Fitting a minibinder to an LprI-like domain

How can a small protein satisfy a surface that is part oily and part polar? The target, a lysozyme inhibitor LprI-like N-terminal domain-containing protein from Gammaproteobacteria, presents helices in which hydrophobic side chains lie near charged ones, bordered by loops with exposed backbone groups. A binder has to cover the former while compensating for any water it strips from the rest.

The target sequence is: MTPCGDEEPELVNNMKMKYGAVLLSSLLTTSVLATSGEIDCAKAATNYEVNHCASIELEQAQEELQRYLKTSLDLNQDDRELSQAILNAQQSWEQYYEAHCQAILTKWREGTIRTTMVLTCKTQLTKLRTHELWASFLTYVDNTSPELPEPQM

The starting minibinder, 81 residues long, is: MKINMEELEKIMKKLKENGLDVPLPKKMTAREKEKLKEHKKKVGDFMEKNTGSPDPDLLTDEQIGELARMTVAFFISLVAN

The two are predicted to dock like this:
């Protein structure tokens, strides 16, 4: 099973261009245009808007984690024991991440806020993991700038 | 101003009418109760500043939206990070 990599879906890019390029001058802001995602997340105020924006935040956090993981592995590719240990730890973390956020969903299963709570759980754990990878593998003691900056929590 | 639970529930009902349905849980941990206390204070300060009344029917649509965002932030804080 291959992870999402450099094969960034060209279909997604083409679909984005189609909507963005064709509709720029006359876009109507109705709920039927939900596929273009014109929600202002600074003003999100309904369950739908809040969950949409939380989903975007999670996707961004996941992309950031993948970037920090890749850099951690690339810098250590000549040390096979270390790079394998990093991968093993990531796999264990993924199991924990899914299990813990499932427990959060279970705790909140009877409320309509449950989707927001799960997305929040996942985003928080993802950002914490990214910081762990940075602190453990991507900082240097000799005043050399790290390959990547300290990630936001 | 201090708002009581009946007033907070009226505010939550107003938010639901405007598309944000975030019911308060019936059972809360001590930490969650402390967070609720903090939230009630923020809501009371907000209502005093904007209308001087606990009646959510006096709020503008923009003020309802801001209160909705404050309420979502309260629930997010309960995820316990």
């Amino acid at each position: 099973m291959t992870p999402c990599g450099d094969e960034e879906p060209e279909l997604v890019n083409n679909m984005k261009m189609k909507y963005g390029a064709v509709l720029l001058s006359s876009l109507l802001t109705t709920s039927v245009l939900a596929t273009s995602g014109e929600i202002d997340c600074a003003k999100a105020a309904t369950n739908y808007e809040v969950n949409h924006c939380a989903s975007i935040e999670l996707e961004q956090a996941q992309e950031e984690l993948q970037r920090y993981l890749k850099t951690s592995l690339d810098l250590n590719q000549d040390d096979r024991e270390l790079s394998q240990a990093i991968l093993n730890a990531q796999q264990s973390w993924e199991q924990y991440y899914e299990a813990h956020c499932q427990a959060i969903l279970t705790k909140w299963r009877e409320g309509t806020i449950r989707t927001t709570m799960v997305l929040t759980c996942k985003t928080q754990l993802t950002k914490l993991r990214t910081h762990e990878l940075w602190a453990s593998f991507l900082t240097y003691v000799d005043n050399t700038s790290p390959e990547l900056p300290e990630p936001q929590m | 101003m201090k708002i009581n639970m009946e007033e907070l529930e009226k505010i939550m009902k107003k938010l639901k009418e405007n598309g944000l349905d975030v019911p308060l849980p019936k059972k809360m941990t001590a930490r969650e109760k402390e967070k609720l206390k903090e939230h009630k204070k923020k809501v009371g300060d907000f209502m005093e500043k904007n209308t001087g009344s606990p009646d959510p029917d006096l709020l503008t649509d923009e003020q309802i939206g801001e209160l909705a965002r404050m309420t979502v932030a309260f629930f997010i804080s309960l995820v316990a990070n």

Nothing here has been measured in a laboratory; all structures and effects on binding are computed predictions.

At the start, the binder's third helix lies across the site, from A68 on target A45 to V79 on target M117, T120 and C121. A binder loop spanning G19 to P25 meets target N47, T112, I113 and W108, and E32 in the second helix pairs with target K107. Every mutation is in the binder, and each mutant is compared with the reference, the best design so far.

What happens when a loop glycine gains a side chain, in G19N? The mutation is predicted to be harmless, and the reference stays. Asparagine keeps the backbone-to-backbone hydrogen bond with target N47 and adds contact with target T46, to no evident benefit.

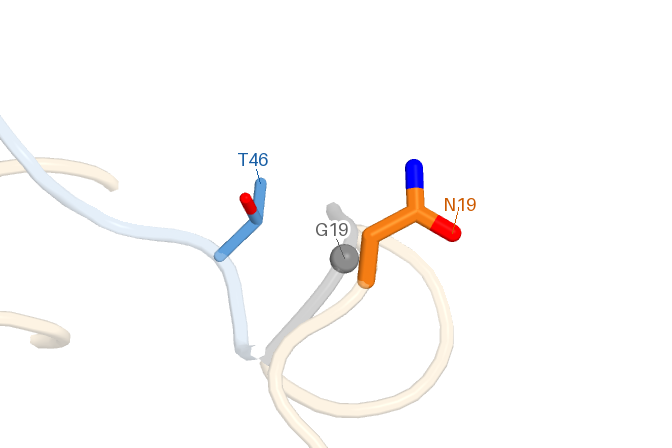
G19N beside target T46, with the old side chain in gray, the new one in orange and the target in blue. The close-ups each come from a single predicted structure, whose polar contacts are dashed; the discussion ignores those that don't recur across predictions.

How does I76R, which puts a charge on the third helix, fare? It is predicted to improve binding and becomes the reference. Isoleucine simply rests against target T120. Arginine lies along target T116 and T120, hydrogen-bonds to T120 and forms a salt bridge with target E57. Its long stem and charged tip appear well matched to this polar patch.

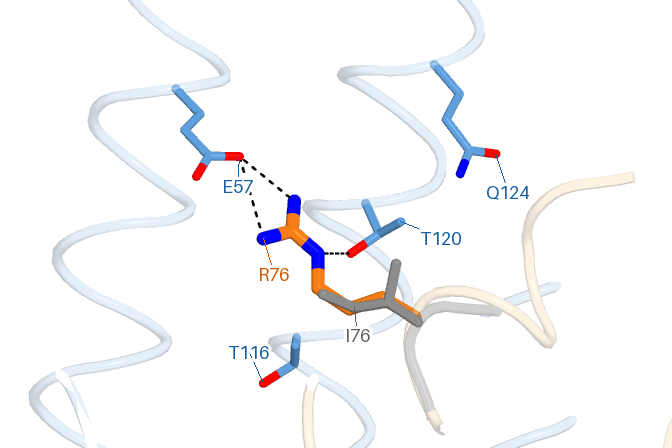
I76R with target E57, T116, T120 and Q124.

What about removing a charge from the same helix, with R69M? This mutant is inferior by the score. Arginine contacts target K43 and A44 and donates a hydrogen bond to the K43 backbone. Methionine still touches K43 but cannot donate that bond and loses A44, which probably explains the decline.

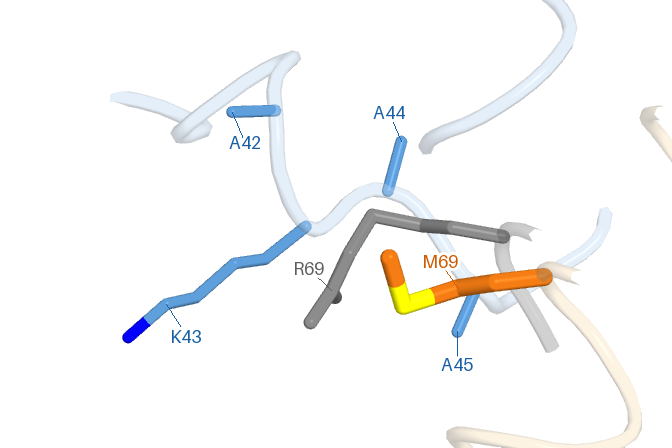
R69M next to target A42, K43, A44 and A45.

What follows from making the loop more hydrophobic with D21L? It is predicted to be severely damaging. Aspartate takes part in backbone hydrogen bonds with target N47 and T112, whereas the mutant cannot be placed on the target with any certainty. Leucine may suit this polar spot poorly, but there are no reliable new contacts to examine.

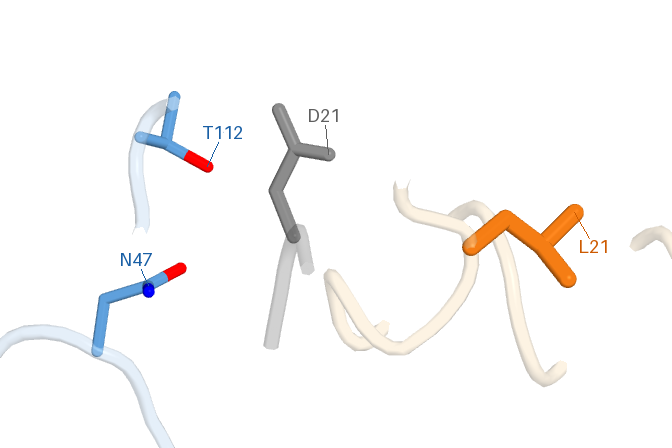
D21L laid onto the earlier design's pose, with target N47 and T112.

Does it matter where a side chain branches, as in the loop mutation L20I? It is predicted to impair binding greatly. Isoleucine keeps leucine's contacts with target T46 and N47 and adds target A45, but neighbouring binder D21 loses its backbone hydrogen bond to N47. Branching closer to the main chain may push the loop out of alignment.

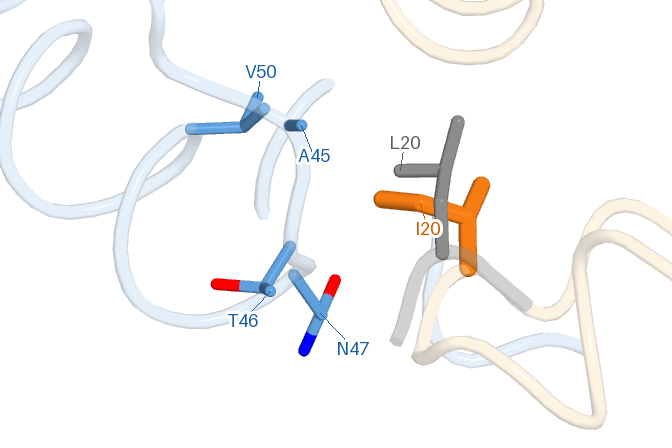
L20I among target A45, T46, N47 and V50.

What does a charge reversal in the second helix, K37E, do? It is predicted to be tolerated, without displacing the reference. Neither lysine nor glutamate holds a lasting contact with the target, which may be why the sign of the charge matters little.

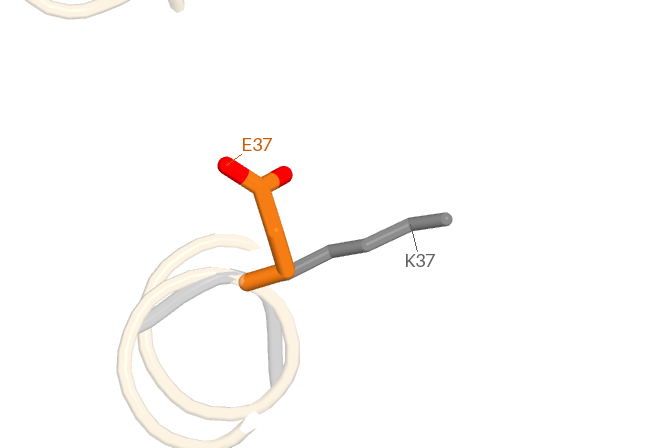
K37E, with no target residue close enough to draw.

And K40L, a turn further along that helix? The mutation is predicted to be helpful and is carried forward with I76R. Neither side chain engages the target consistently, so the contacts do not explain the gain. Leucine might stabilize the binder's own fold, though that is conjecture.

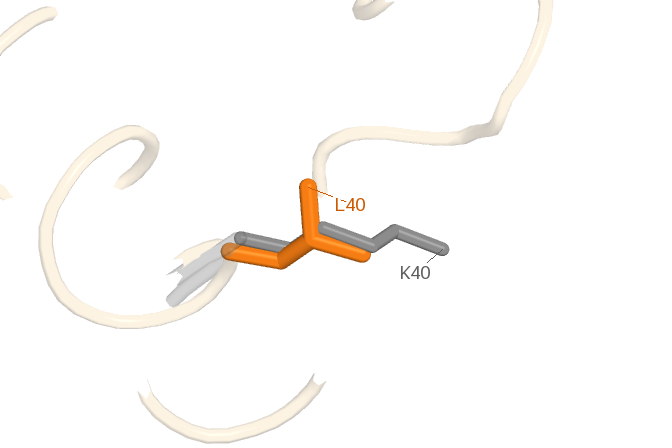
K40L, with no target residue within drawing distance.

In this new background, what comes of restoring isoleucine with R76I? The reversal is predicted to diminish binding. The salt bridge to target E57 and hydrogen bond to target T120 vanish, and isoleucine only grazes target T116, T120 and Q124. This supports the idea that arginine's reach and polar tip are useful, and R76 stays.

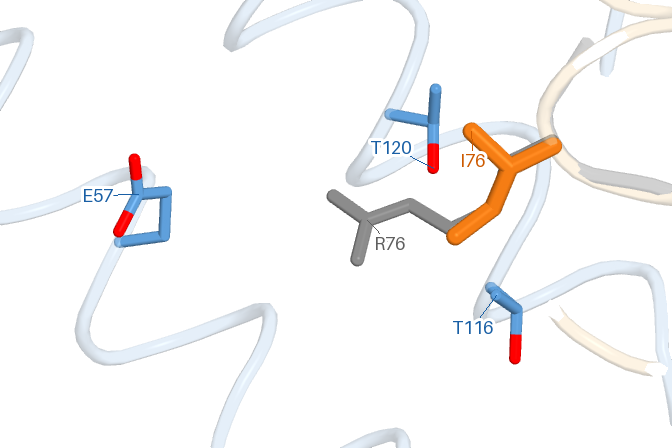
R76I facing target E57, T116 and T120.

How does the loop respond to exchanging a proline for aspartate, in P23D? The mutant is superior by the score and becomes the reference. Proline only brushes target T112, and aspartate finds no regular partner on the target. Elsewhere, binder V79 gains contact with target I104. A subtle adjustment in how the binder sits is possible, but no direct contact accounts for the result.

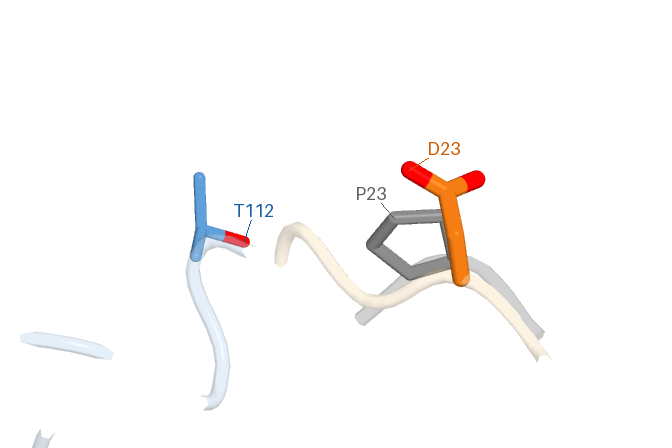
P23D near target T112.

What is the effect of a polar group near the binder's C-terminus, from A80N? It is predicted to be neutral and is not kept. Alanine's packing against target Q124 gives way to a hydrogen bond with the same residue, while binder V79 loses target I104. A hydrogen bond at an edge often gains little, since water offers a similar one.

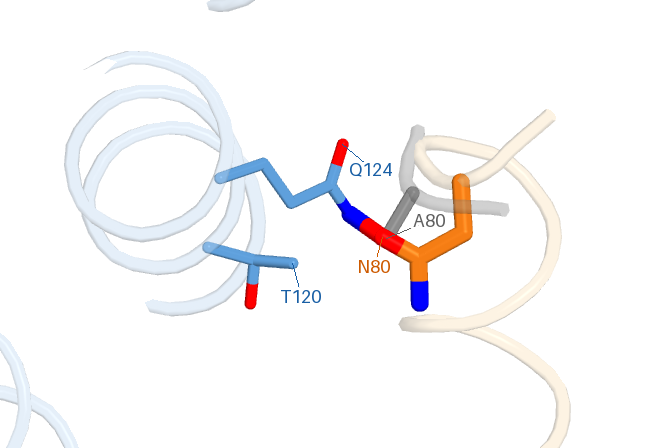
A80N with target T120 and Q124.

What if the third helix carries a larger aromatic ring, through F75W? The swap is predicted to be tolerated, leaving the reference unchanged. Both rings sit against target W108, I113 and M117. New contacts appear elsewhere, including a salt bridge from binder K26 to target E110, without a net advantage. Phenylalanine seems to cover this hydrophobic patch adequately.

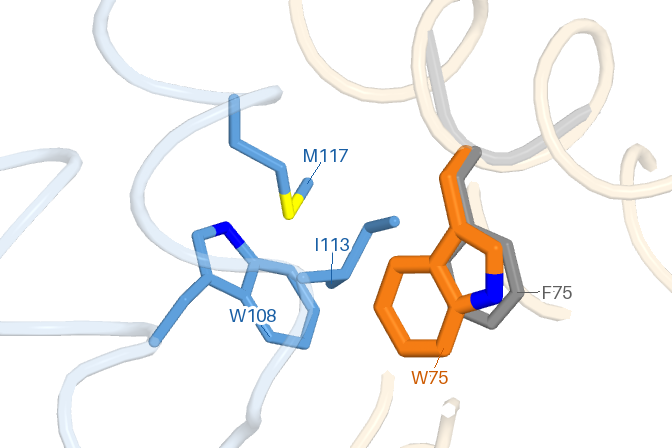
F75W against target W108, I113 and M117.

How does an aromatic ring do in the loop, with P25F? It is predicted to be very harmful. Proline nestles against target W108, but phenylalanine makes no lasting target contact, and the binder shifts its position. The compact, rigid proline may provide both a close fit and a loop shape that phenylalanine cannot reproduce.

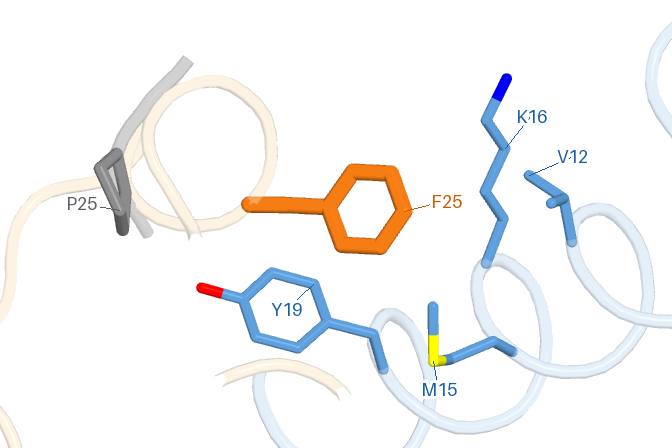
P25F with the old binder laid onto the new pose, showing target V12, M15, K16 and Y19.

What does A68T, a modest enlargement on the third helix, bring? It is predicted to diminish binding sharply. Both residues touch target A45. Binder R69 gains a hydrogen bond to the backbone of target A42, while binder V79 loses target I104. These changes hardly explain so large a drop; threonine's branched, polar side chain may crowd a close approach or strain the helix.

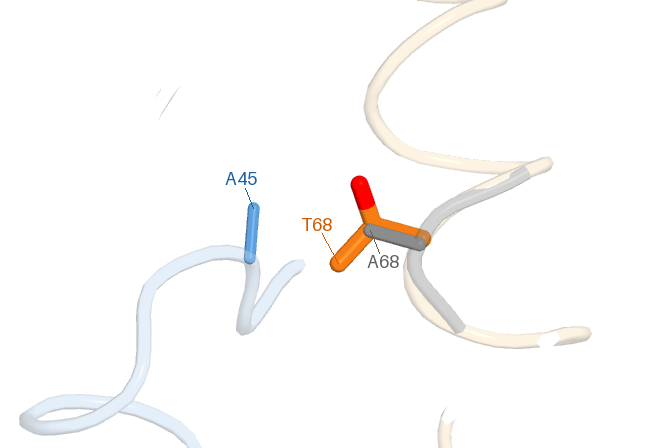
A68T beside target A45.

What happens when the loop's aspartate becomes serine, in D21S? This mutation is predicted to be harmless, though it is not adopted. Serine retains the backbone hydrogen bond with target N47 and still touches target T112, despite losing the hydrogen bond there. Taken with D21L, this suggests that being small and polar matters more here than being charged.

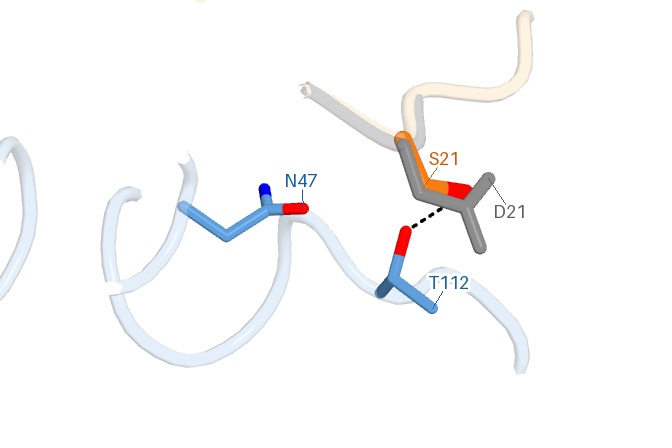
D21S with target N47 and T112.

Does a hydrophobic end to the chain, N81L, change anything? It is predicted to leave binding about the same, so the reference stands. In the reference, asparagine has no persistent target contact, while leucine reaches target Q124, L125 and L128. Binder V79 loses target I104, however, and pinning down a mobile terminus may also offset the extra packing.

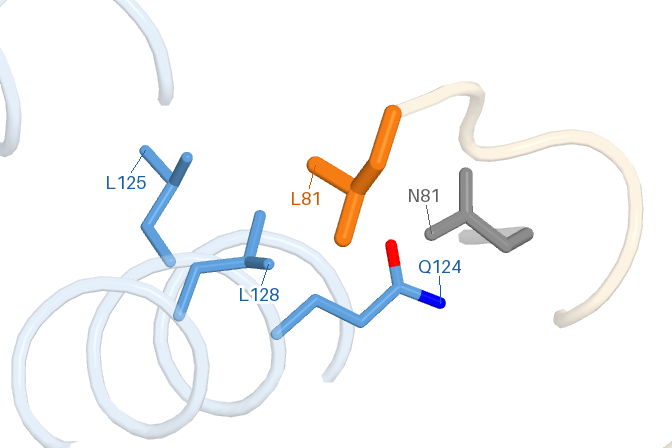
N81L with the old binder laid onto the new pose, showing target Q124, L125 and L128.

How does leucine compare with arginine on the third helix, in R76L? The mutant is far inferior by the score. Leucine keeps contact with target T120 but gives up the hydrogen bond to it, along with the packing on target T116 and the salt bridge to target E57. As with isoleucine, a shorter hydrocarbon apparently cannot serve these polar partners.

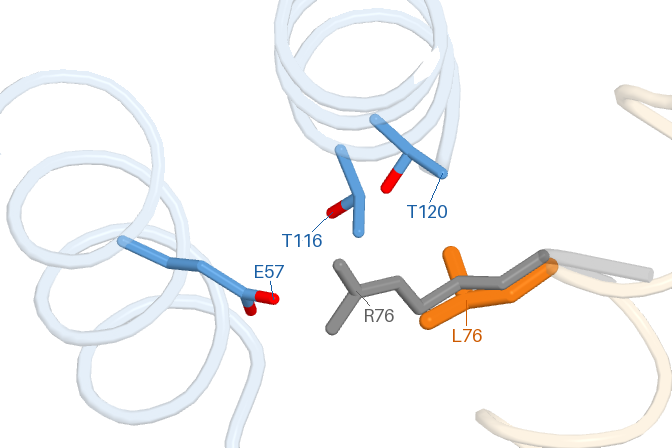
R76L near target E57, T116 and T120.

The best design overall carries P23D, K40L and I76R. It is far superior to the start by the score, and its interface is predicted with confidence.

Its sequence is: MKINMEELEKIMKKLKENGLDVDLPKKMTAREKEKLKEHLKKVGDFMEKNTGSPDPDLLTDEQIGELARMTVAFFRSLVAN

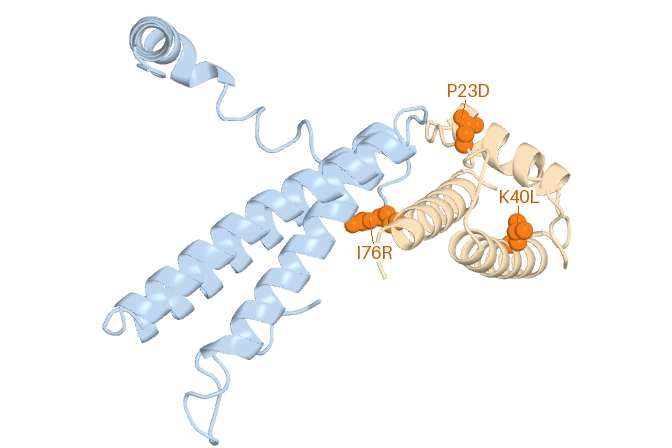
The final complex, with the target in pale blue, the binder in pale orange and the side chains from P23D, K40L and I76R as orange spheres.

The predictions favor a binder with a hydrophobic centre and well-placed polar groups around it. Binder V22, P25, F75, L78 and V79 cover the patch formed by target I104, W108, I113 and M117, with either phenylalanine or tryptophan at position 75. Arginine is preferred at binder position 76, reaching target E57 and T120, and at 69, reaching the backbone of target K43. The binder loop does best with leucine at 20, a small polar residue at 21 and proline at 25, and with its backbone hydrogen bonds to target N47 intact. Aspartate at 23 and leucine at 40 are favored too, for reasons the contacts leave open.

The predictions argue against hydrophobic replacements at binder positions 21, 69 and 76, branching near the backbone at 20 and 68, and a bulky ring at 25. Extra contacts from positions 19, 80 and 81 bring no predicted gain.